# Reading an antibody interface with AclJ

The target is AclJ, from Actinomycetes: MSPMMYLPDEEDPDTIYVFASKAGAPTNPDWYYNLVTAGEAEIERGTEQYAVTVGEVTGEERDLLFAEQARRYPGFADYAEKTAGIRTIPVLALRRR

The starting binder is an antibody Fv: VH: EVQLVESGGGLVQPGGSLRLSCAASGFDIEDYSIHWVRQAPGKGLEWVAEFIPFYDFIYYADSVKGRFTISADTSKNTAYLQMNSLRAEDTAVYYCARMYREGFLFFGEPNGDYWGQGTLVTVSS VL: DIQMTQSPSSLSASVGDRVTITCRASQSIGNDLAWYQQKPGKAPKLLIYSASSLESGVPSRFSGSRSGTDFTLTISSLQPEDFATYYCQQQYNYIITFGQGTKVEIK

Computed backbone of the complex, before any changes:
């Protein structure tokens, strides 16, 4: 299972963010661990297929990105509520290589 | 080729119910946001509902909340709009659509904008 | 809800004219605005997404621009096939809102 939604970076068209929400489940999805371990992947975005590097976003920056995704789709806020006290939903930056 | 085909429209009395279908081909509806948009005769476009099956996100316009239910059967690649407690102001052509939205199709088909041809619902005594 | 106020409600123009249609959003929506064309008896067709990006297969005489919360669709040289109703649409969040439409009639 792969992520289906992303948040584009406001200024860098070569950077997108993905959210390991797994519908609010108490554990991270397998694709999160696979991407972090590999440090790279190939993605399809629109009509393009290209290589990316993987970076995990943490702290305040992670919180701001998650808040923006939850503003776009409130269901992400519901996922955060379901995981409160259990896990922090990871955010990964995917940057075009 | 992406296609969306609506069906199930017809004449119904106020207070009645109808279920509209949106049969999709050329893509899996589980992977996309599916919308219903309606247009009353001679009037503009009004968004009605959105379903994103992959995330189980469902959103409704205030005008239909509590009366309409959007759903999907992914095994039939079909979305539905169950319309209950119908009113005269619900009379419209109902379109289903897969709209262009930034932030989707990470590992899928190219983003695009696809609409059905619509199905007419007439609510009249 | 984000309200989209579209003007004018209708206009008449000659082939070759430059046509301008505007939408104003009731709050900031960034560039999350689309323009649709609809001909009688047909589904809407996307022209412009993200305020200014031209959809594939749409003639280059169509363009979109933004100034703050004001958005403009321009047809640089009106053609007979451009006789239609035009709608703006905001996509800022999970709720979709359309303008009330602008009917373009050829003189």
């Amino acid at each position: 299972m792969s992520p289906m939604m992303y948040l584009p970076d406001e200024e860098d068209p070569d950077t997108i963010y993905v959210f390991a929400s797994k519908a609010g489940a108490p554990t991270n999805p397998d694709w999160y661990y696979n991407l972090v371990t590999a440090g790279e992947a190939e993605i399809e975005r629109g009509t393009e297929q290209y290589a990316v590097t993987v970076g995990e976003v943490t702290g305040e920056e992670r919180d701001l990105l998650f808040a923006e995704q939850a503003r776009r789709y409130p269901g992400f806020a519901d996922y955060a509520e379901k995981t409160a006290g259990i896990r922090t939903i990871p955010v990964l930056a995917l940057r075009r290589r | 080729e992406v296609q969306l085909v609506e069906s199930g429209g017809g004449l119904v009395q106020p207070g009645g119910s109808l279920r509209l279908s949106c049969a999709a081909s050329g893509f899996d509806i589980e992977d996309y946001s599916i919308h219903w948009v309606r247009q009353a005769p001679g009037k503009g476009l009004e968004w009605v509902a959105e379903f994103i099956p992959f995330y189980d996100f469902i959103y409704y316009a205030d005008s239909v909340k509590g009366r309409f239910t959007i759903s999907a059967d992914t095994s039939k690649n079909t979305a539905y709009l169950q319309m209950n407690s119908l009113r005269a102001e619900d009379t419209a052509v109902y379109y289903c659509a897969r709209m262009y939205r930034e932030g989707f199709l990470f590992f899928g088909e190219p983003n695009g904008d696809y609409w059905g041809q619509g199905t007419l619902v007439t609510v009249s005594s | 809800d984000i309200q989209m106020t579209q003007s004018p409600s209708s206009l008449s123009a000659s082939v070759g004219d430059r046509v301008t249609i505007t939408c104003r959003a009731s709050q900031s929506i960034g560039n999350d605005l689309a323009w649709y064309q609809q001909k009688p008896g047909k589904a809407p067709k996307l022209l412009i997404y993200s305020a200014s990006s031209l959809e594939s297969g749409v003639p280059s005489r169509f363009s979109g621009s933004r100034s703050g919360t004001d958005f403009t669709l321009t047809i640089s040289s009106l053609q007979p096939e451009d006789f239609a109703t035009y709608y703006c649409q905001q996509q800022y969040n999970y709720i979709i809102t359309f303008g009330q439409g602008t009917k373009v009639e050829i003189k």

The site includes the target's N-terminal stretch, M1 to P8, a largely helical region from E68 to Y79, and strands and loops carrying I16, V18, S21 and E42 to Q49. Binder residues take H: for the heavy chain or L: for the light, numbered sequentially along each chain; target residues have no prefix.

Nothing here is measured: structures and binding outcomes alike are computational predictions. Each mutant is built on and compared with the current lead, initially the starting design.

## 1. H:F54Y + H:F106L

H:F54 rests on M1 and M4, and H:F106 on P3. With these replacements, is binding tightened or loosened?

Result: Seemingly neither, in the prediction, so the lead stays. The tyrosine touches S2 instead, while leucine still meets P3, suggesting that this contact needs no aromatic ring.

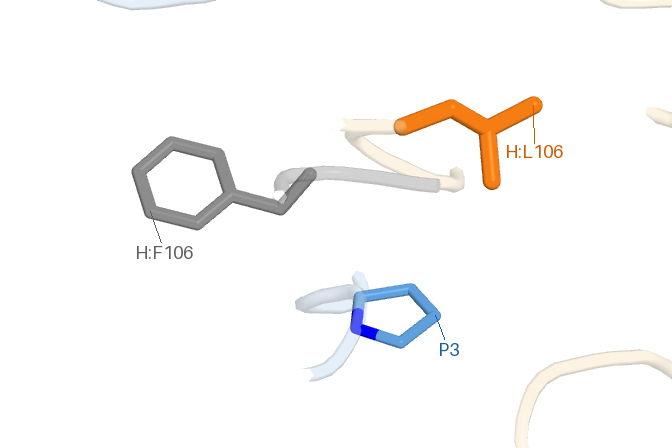
H:F106L beside P3, with the old side chain gray, the new one orange and target residues blue. In every panel, a dashed line is a polar contact in that particular model; the discussion ignores those that don't recur across predictions.

## 2. H:Y55V + H:F57W

H:Y55 hydrogen-bonds with and lies against M4, M5 and Y79. H:F57 covers M5, Y73, G75, F76 and Y79. Would this pair be worth keeping?

Result: No, predicted binding declines. Tryptophan covers the same residues, but valine only grazes Y79, and H:Y59 loses its hydrogen bond to G75. Valine's short reach is a plausible cause, though tryptophan's bulk may contribute.

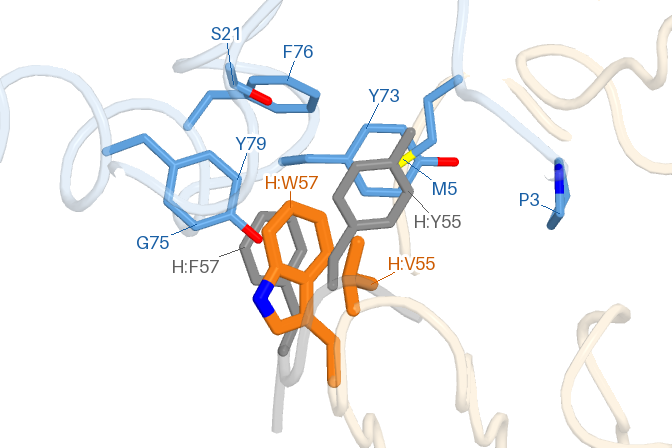
H:Y55V + H:F57W among M5, Y73, G75, F76 and Y79.

## 3. H:F107N + L:Y94A

H:F107 leans on I43. L:Y94 touches P74 and shares a backbone hydrogen bond with R72. Is this mutant worse at binding than the current lead?

Result: No, it is predicted to be better, and becomes the lead. Asparagine finds no lasting partner, while alanine keeps the R72 bond and touches Y73. Shedding bulky rings may help the loops settle, but the contacts do not clearly explain the gain.

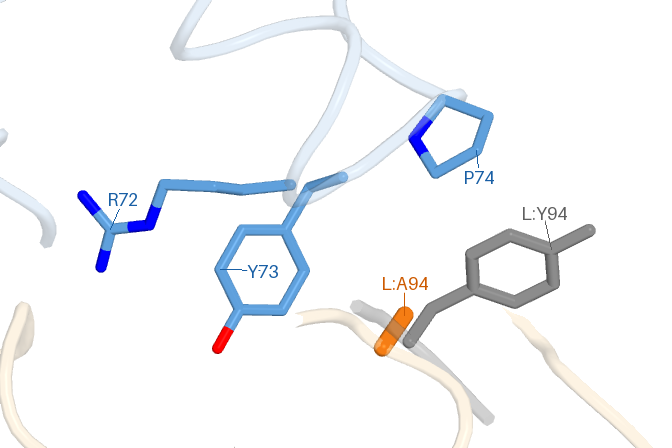
L:Y94A beside R72, Y73 and P74.

## 4. H:G103Y + H:G112S

H:G103 hydrogen-bonds to Y6 through its backbone; H:G112 has no stable target contact. Does this mutant outperform the current lead?

Result: No, computed binding is on par, and the lead stands. Tyrosine keeps the backbone pairing and lies against Y6 and P8, while serine stays unengaged. Losses elsewhere, including contacts from H:F54 and H:Y55 to M4, may offset the additions.

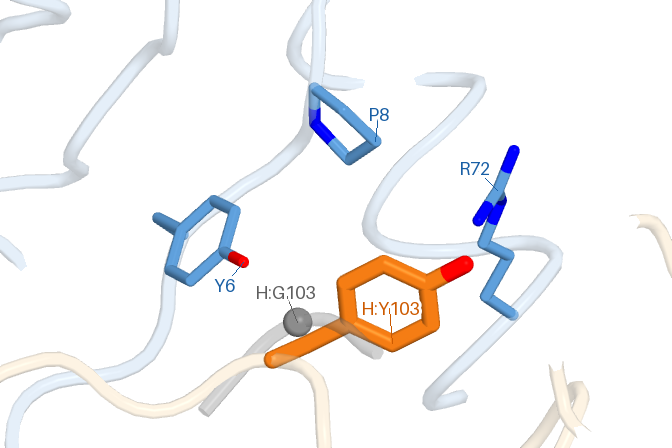
H:G103Y with Y6, P8 and R72.

## 5. H:G103I

The same glycine, bonded to Y6, now receives a branched hydrophobic side chain. Is H:G103I an upgrade?

Result: More of a sidegrade in predicted binding, so the lead is unchanged. Isoleucine preserves the backbone pairing with Y6 and touches Y73, but H:I52 lets go of M5 and Y73. The mutant appears to trade one contact for another.

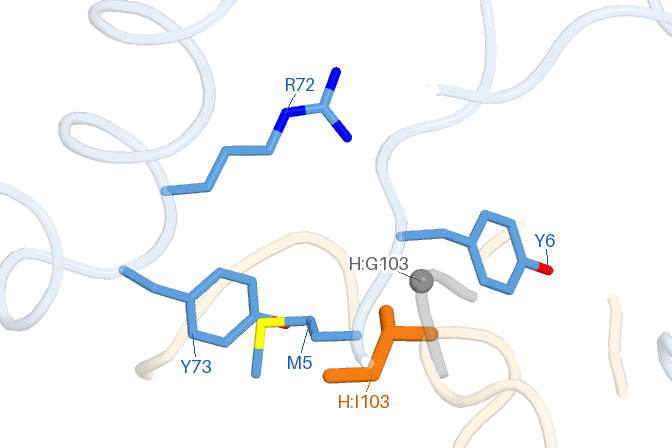
H:G103I with M5, Y6, R72 and Y73.

## 6. H:Y59F + L:Y92L

H:Y59 lies against Y73 and P74 and hydrogen-bonds to the G75 backbone. L:Y92 touches R71. Does replacing both tighten or loosen binding?

Result: It loosens greatly, by the look of the model, and the pair is dropped. Phenylalanine, lacking the hydroxyl, loses the G75 bond and touches only Y73. Leucine meets R72, and H:I52 leaves M5 and Y73. The hydroxyl may anchor this heavy-chain loop, although the paired change prevents assigning blame.

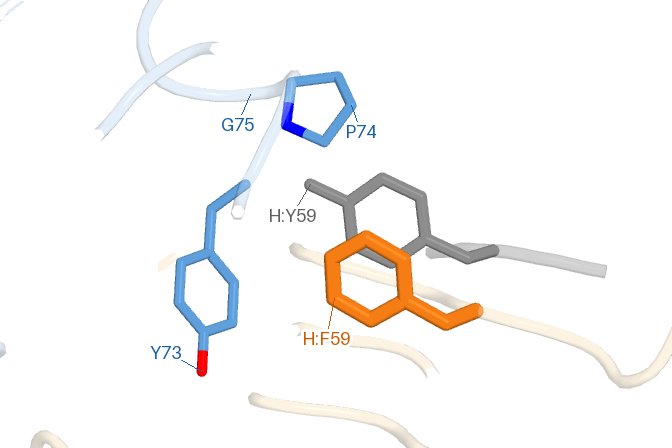
H:Y59F beside Y73, P74 and G75.

## 7. H:Y55E + H:F104M

H:Y55 bonds to the M4 and M5 backbone and to Y79, while H:F104 rests on M4, M5 and Y73. Would these replacements be worth adopting?

Result: Yes, predicted binding improves, and both enter the lead. Glutamate stays against M5 and Y79 and adds side-chain hydrogen bonds to S21 and Y79. Methionine retains only M5. A carboxylate suits those target hydroxyls and may explain the gain, though the flexible methionine could also help.

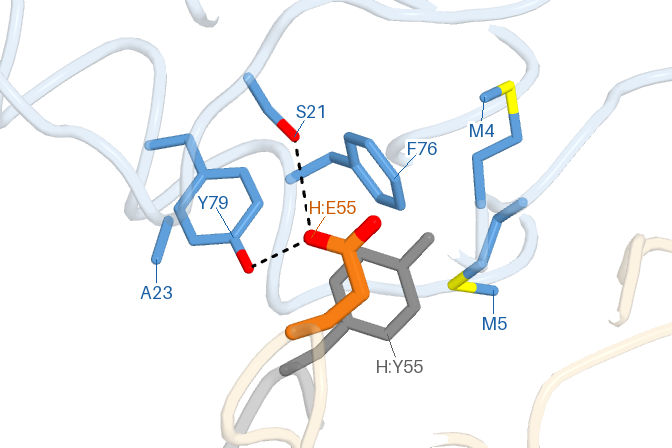
H:Y55E among M4, M5, S21 and Y79.

## 8. L:N93T

L:N93 sits against R72. Is the threonine mutant worse at binding than the current lead?

Result: No, they are predicted to be comparable, and asparagine stays. Threonine also meets R72, so either small polar side chain seems adequate.

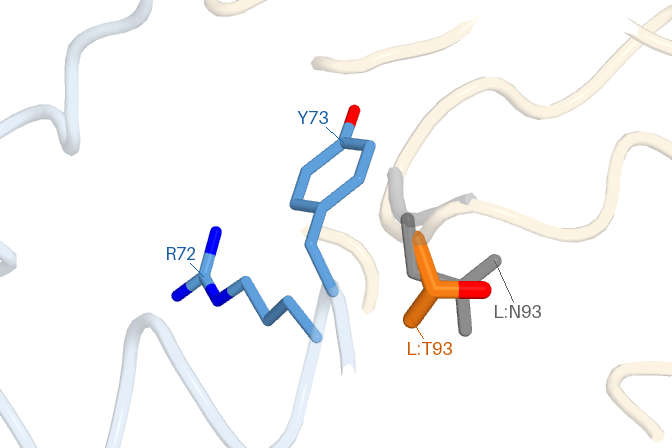
L:N93T beside R72 and Y73.

## 9. L:D32Q

L:D32 only brushes R72. Is it correct to say that L:D32Q outperforms the current lead?

Result: Incorrect; modelled binding is on par, and aspartate remains. The longer glutamine hydrogen-bonds to R72, but giving up a negative charge near arginine may cancel that benefit.

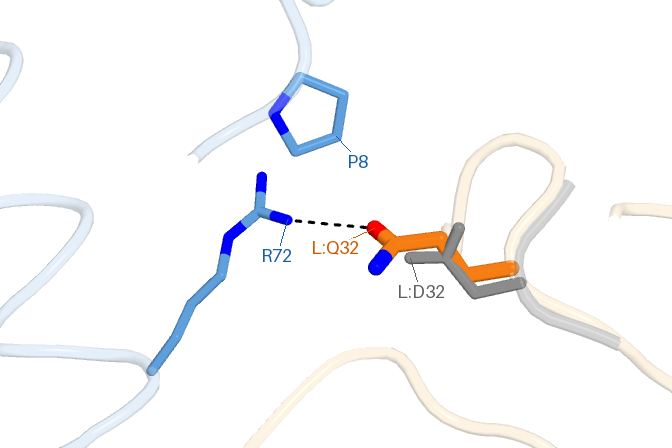
L:D32Q with P8 and R72.

## 10. H:F54P + L:Y49L

H:F54 covers P3 and M4. L:Y49, a framework residue, rests on G46 and T47 and hydrogen-bonds to the T47 backbone and side chain. Is this pair an upgrade?

Result: No, a predicted downgrade, so the lead holds. Proline touches P3 and M5, while leucine hardly reaches G46 and T47 and loses the hydrogen bonds. That loss is a likely cost, though proline may also constrain its loop.

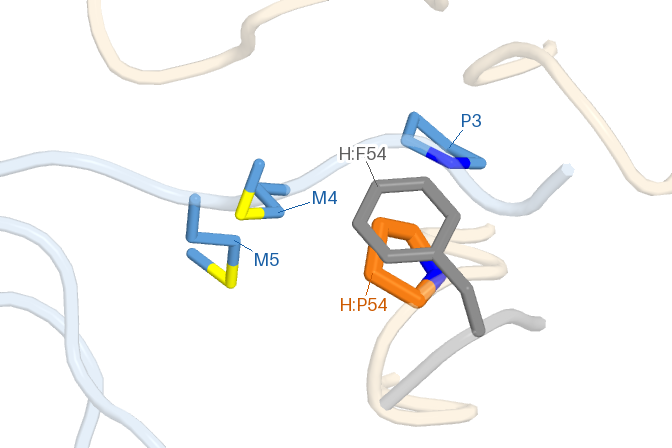
H:F54P beside P3, M4 and M5.

## 11. H:E109P

H:E109 makes only glancing contact with E44. With proline here, is binding tightened or loosened?

Result: Seemingly neither, as computed, and glutamate stays. Proline is just as marginal against E44, suggesting that the like charges interact too little for their removal to matter.

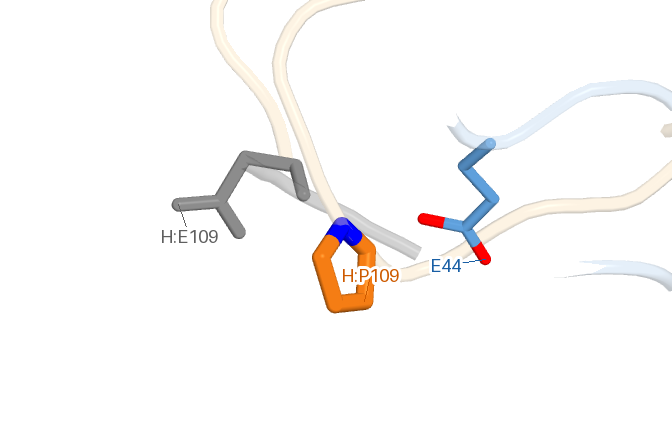
H:E109P near E44.

## 12. H:N111T

H:N111 skims G46. Would threonine be worth keeping for binding purposes?

Result: Not especially; predicted binding barely changes, and it is set aside. Threonine skims G46 too. A salt bridge appears between H:E102 and R45, without evident benefit.

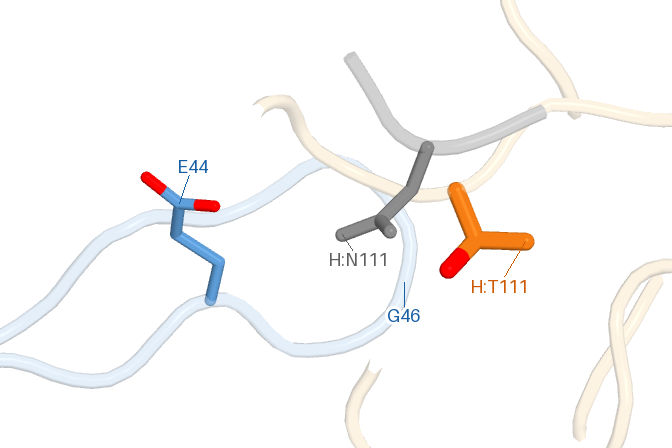
H:N111T near E44 and G46.

## 13. H:L105I

H:L105 pairs its backbone with M4 and nestles among M4, Y6, I16 and R45. Is the isoleucine mutant worse than the current lead?

Result: No, their predicted binding is comparable, and leucine remains. Isoleucine keeps the backbone bond but packs only against Y6. That bond may matter more here than the exact side-chain shape.

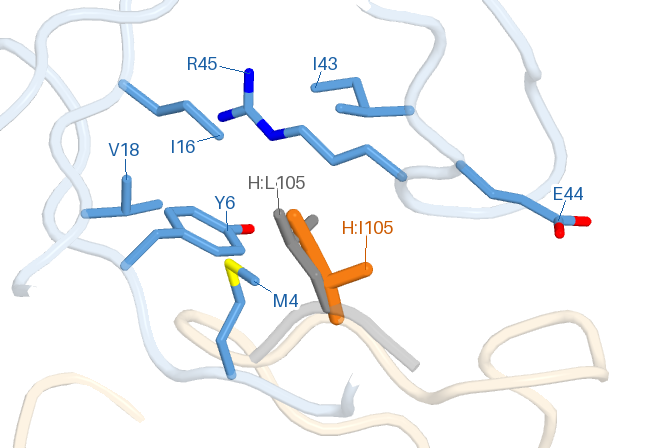
H:L105I among M4, Y6, I16 and R45.

## 14. L:Y92I

L:Y92 now hydrogen-bonds to R71 and leans on R72. Does L:Y92I outperform the current lead?

Result: No, computed binding is on par, and tyrosine stays. Isoleucine holds R72 without the R71 bond, which therefore seems dispensable. This casts suspicion on H:Y59F in mutant 6, although both the lead and the L:92 replacement differ there.

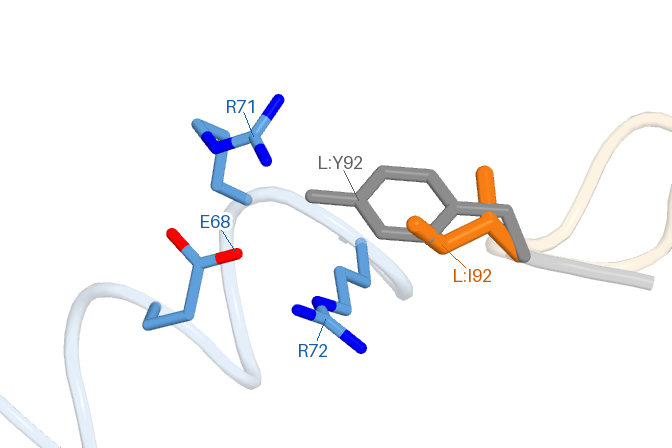
L:Y92I beside E68, R71 and R72.

## 15. H:E55Y + H:R101K

H:E55 hydrogen-bonds to S21 and Y79, while H:R101 both bonds to and lies against Y73. Is this pair an upgrade?

Result: No, a downgrade in predicted binding, and neither is kept. The restored tyrosine touches M4, M5, F76 and Y79 but lacks glutamate's side-chain bonds to S21 and Y79. Lysine keeps a Y73 bond without the packing. This fits a preference for glutamate at H:55, though lysine may share responsibility.

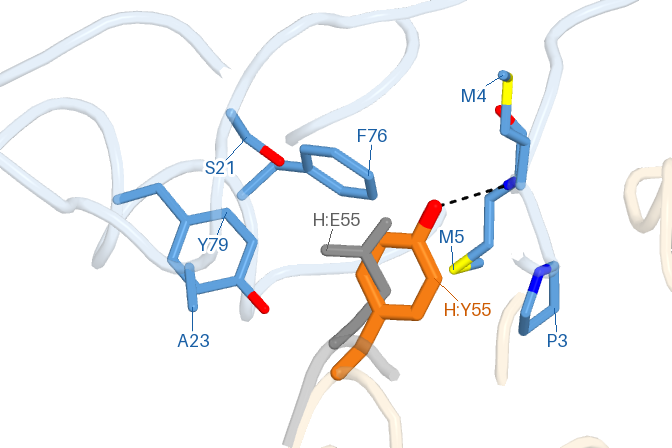
H:E55Y among M4, M5, S21, F76 and Y79.

## 16. H:G103I

H:G103 still bonds to Y6, but the lead has acquired H:Y55E + H:F104M since mutant 5. Does isoleucine tighten or loosen binding here?

Result: It tightens, by the look of the prediction, and joins the lead. Isoleucine pairs its backbone with M4 and settles among M4, Y6, I16, V18, I43 and R45, largely where H:L105 sat. H:L105 gives up its M4 bond, and H:M104 gains a backbone bond to E44. The loop apparently shifts register to fill this mostly hydrophobic pocket, a move that the intervening replacements may permit.

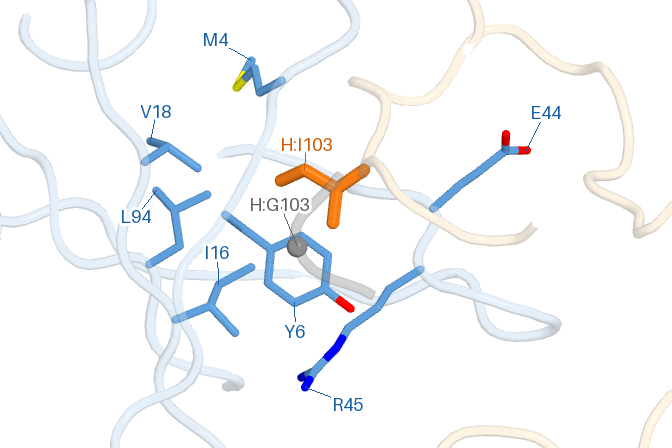
H:G103I among M4, Y6, I16, V18 and R45, with the old binder laid onto the new pose.

## 17. H:E55D + L:Y92K

H:E55 touches M5 and bonds to S21 and Y79. L:Y92 bonds to E68 and R71 and rests on R72. Would this pair be worth keeping?

Result: No, predicted binding declines, and the lead stands. The shorter aspartate holds Y79 but misses S21 and M5, while lysine brings positive charge close to R72. Lost reach, repulsion or both could be responsible.

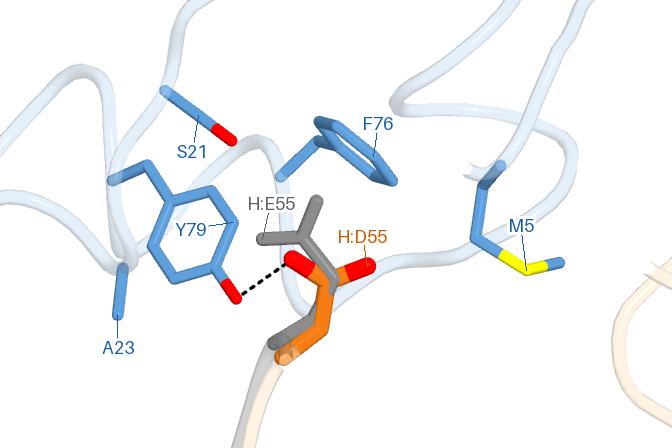
H:E55D with M5, S21, F76 and Y79.

## What AclJ wants from a binder

The best design is mutant 16, carrying H:Y55E + H:G103I + H:F104M + H:F107N + L:Y94A. It is predicted to bind far better than the start.

Its sequence is: VH: EVQLVESGGGLVQPGGSLRLSCAASGFDIEDYSIHWVRQAPGKGLEWVAEFIPFEDFIYYADSVKGRFTISADTSKNTAYLQMNSLRAEDTAVYYCARMYREIMLFNGEPNGDYWGQGTLVTVSS VL: DIQMTQSPSSLSASVGDRVTITCRASQSIGNDLAWYQQKPGKAPKLLIYSASSLESGVPSRFSGSRSGTDFTLTISSLQPEDFATYYCQQQYNAIITFGQGTKVEIK

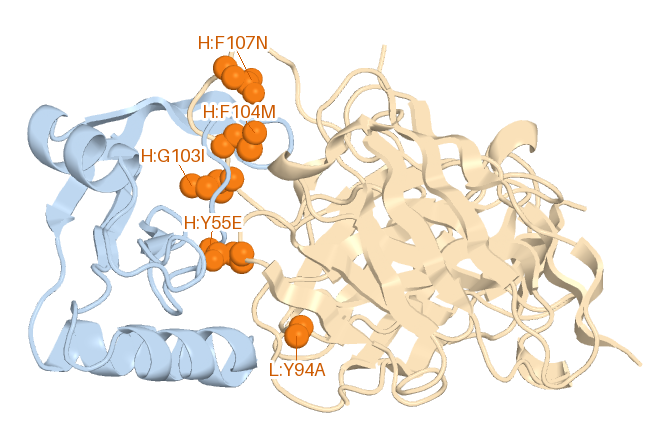
The whole final complex, with the target pale blue, the binder pale orange and side chains that differ from the start as orange spheres.

In CDR-H2, the predictions favor hydrophobic side chains at H:52, H:54 and H:57 around M5, a glutamate at H:55 long enough to reach both S21 and Y79, and a tyrosine at H:59 offering its hydroxyl to G75. These preferences are inferred from contacts and paired replacements.

In CDR-H3, they favor isoleucine at H:103 in the pocket lined by Y6, I16, V18 and I43. This is the only gain traced to a single replacement, and it appears only with H:E55 and H:M104 present. H:M104, H:L105 and H:F106 then form backbone bonds with E44, S2 and E42 respectively, while H:R101 holds Y73.

On the light chain, they favor keeping tyrosine at L:49 against G46 and T47, and acidic or neutral side chains around R72. Large rings appear unnecessary at L:94 and H:107.

The predictions argue against shortening H:55, removing the hydroxyl at H:59 or L:49, and placing positive charge beside R72, although each warning rests on mutants with two replacements. Added contacts alone often leave predicted binding unchanged, so each replacement needs judging within the lead that carries it.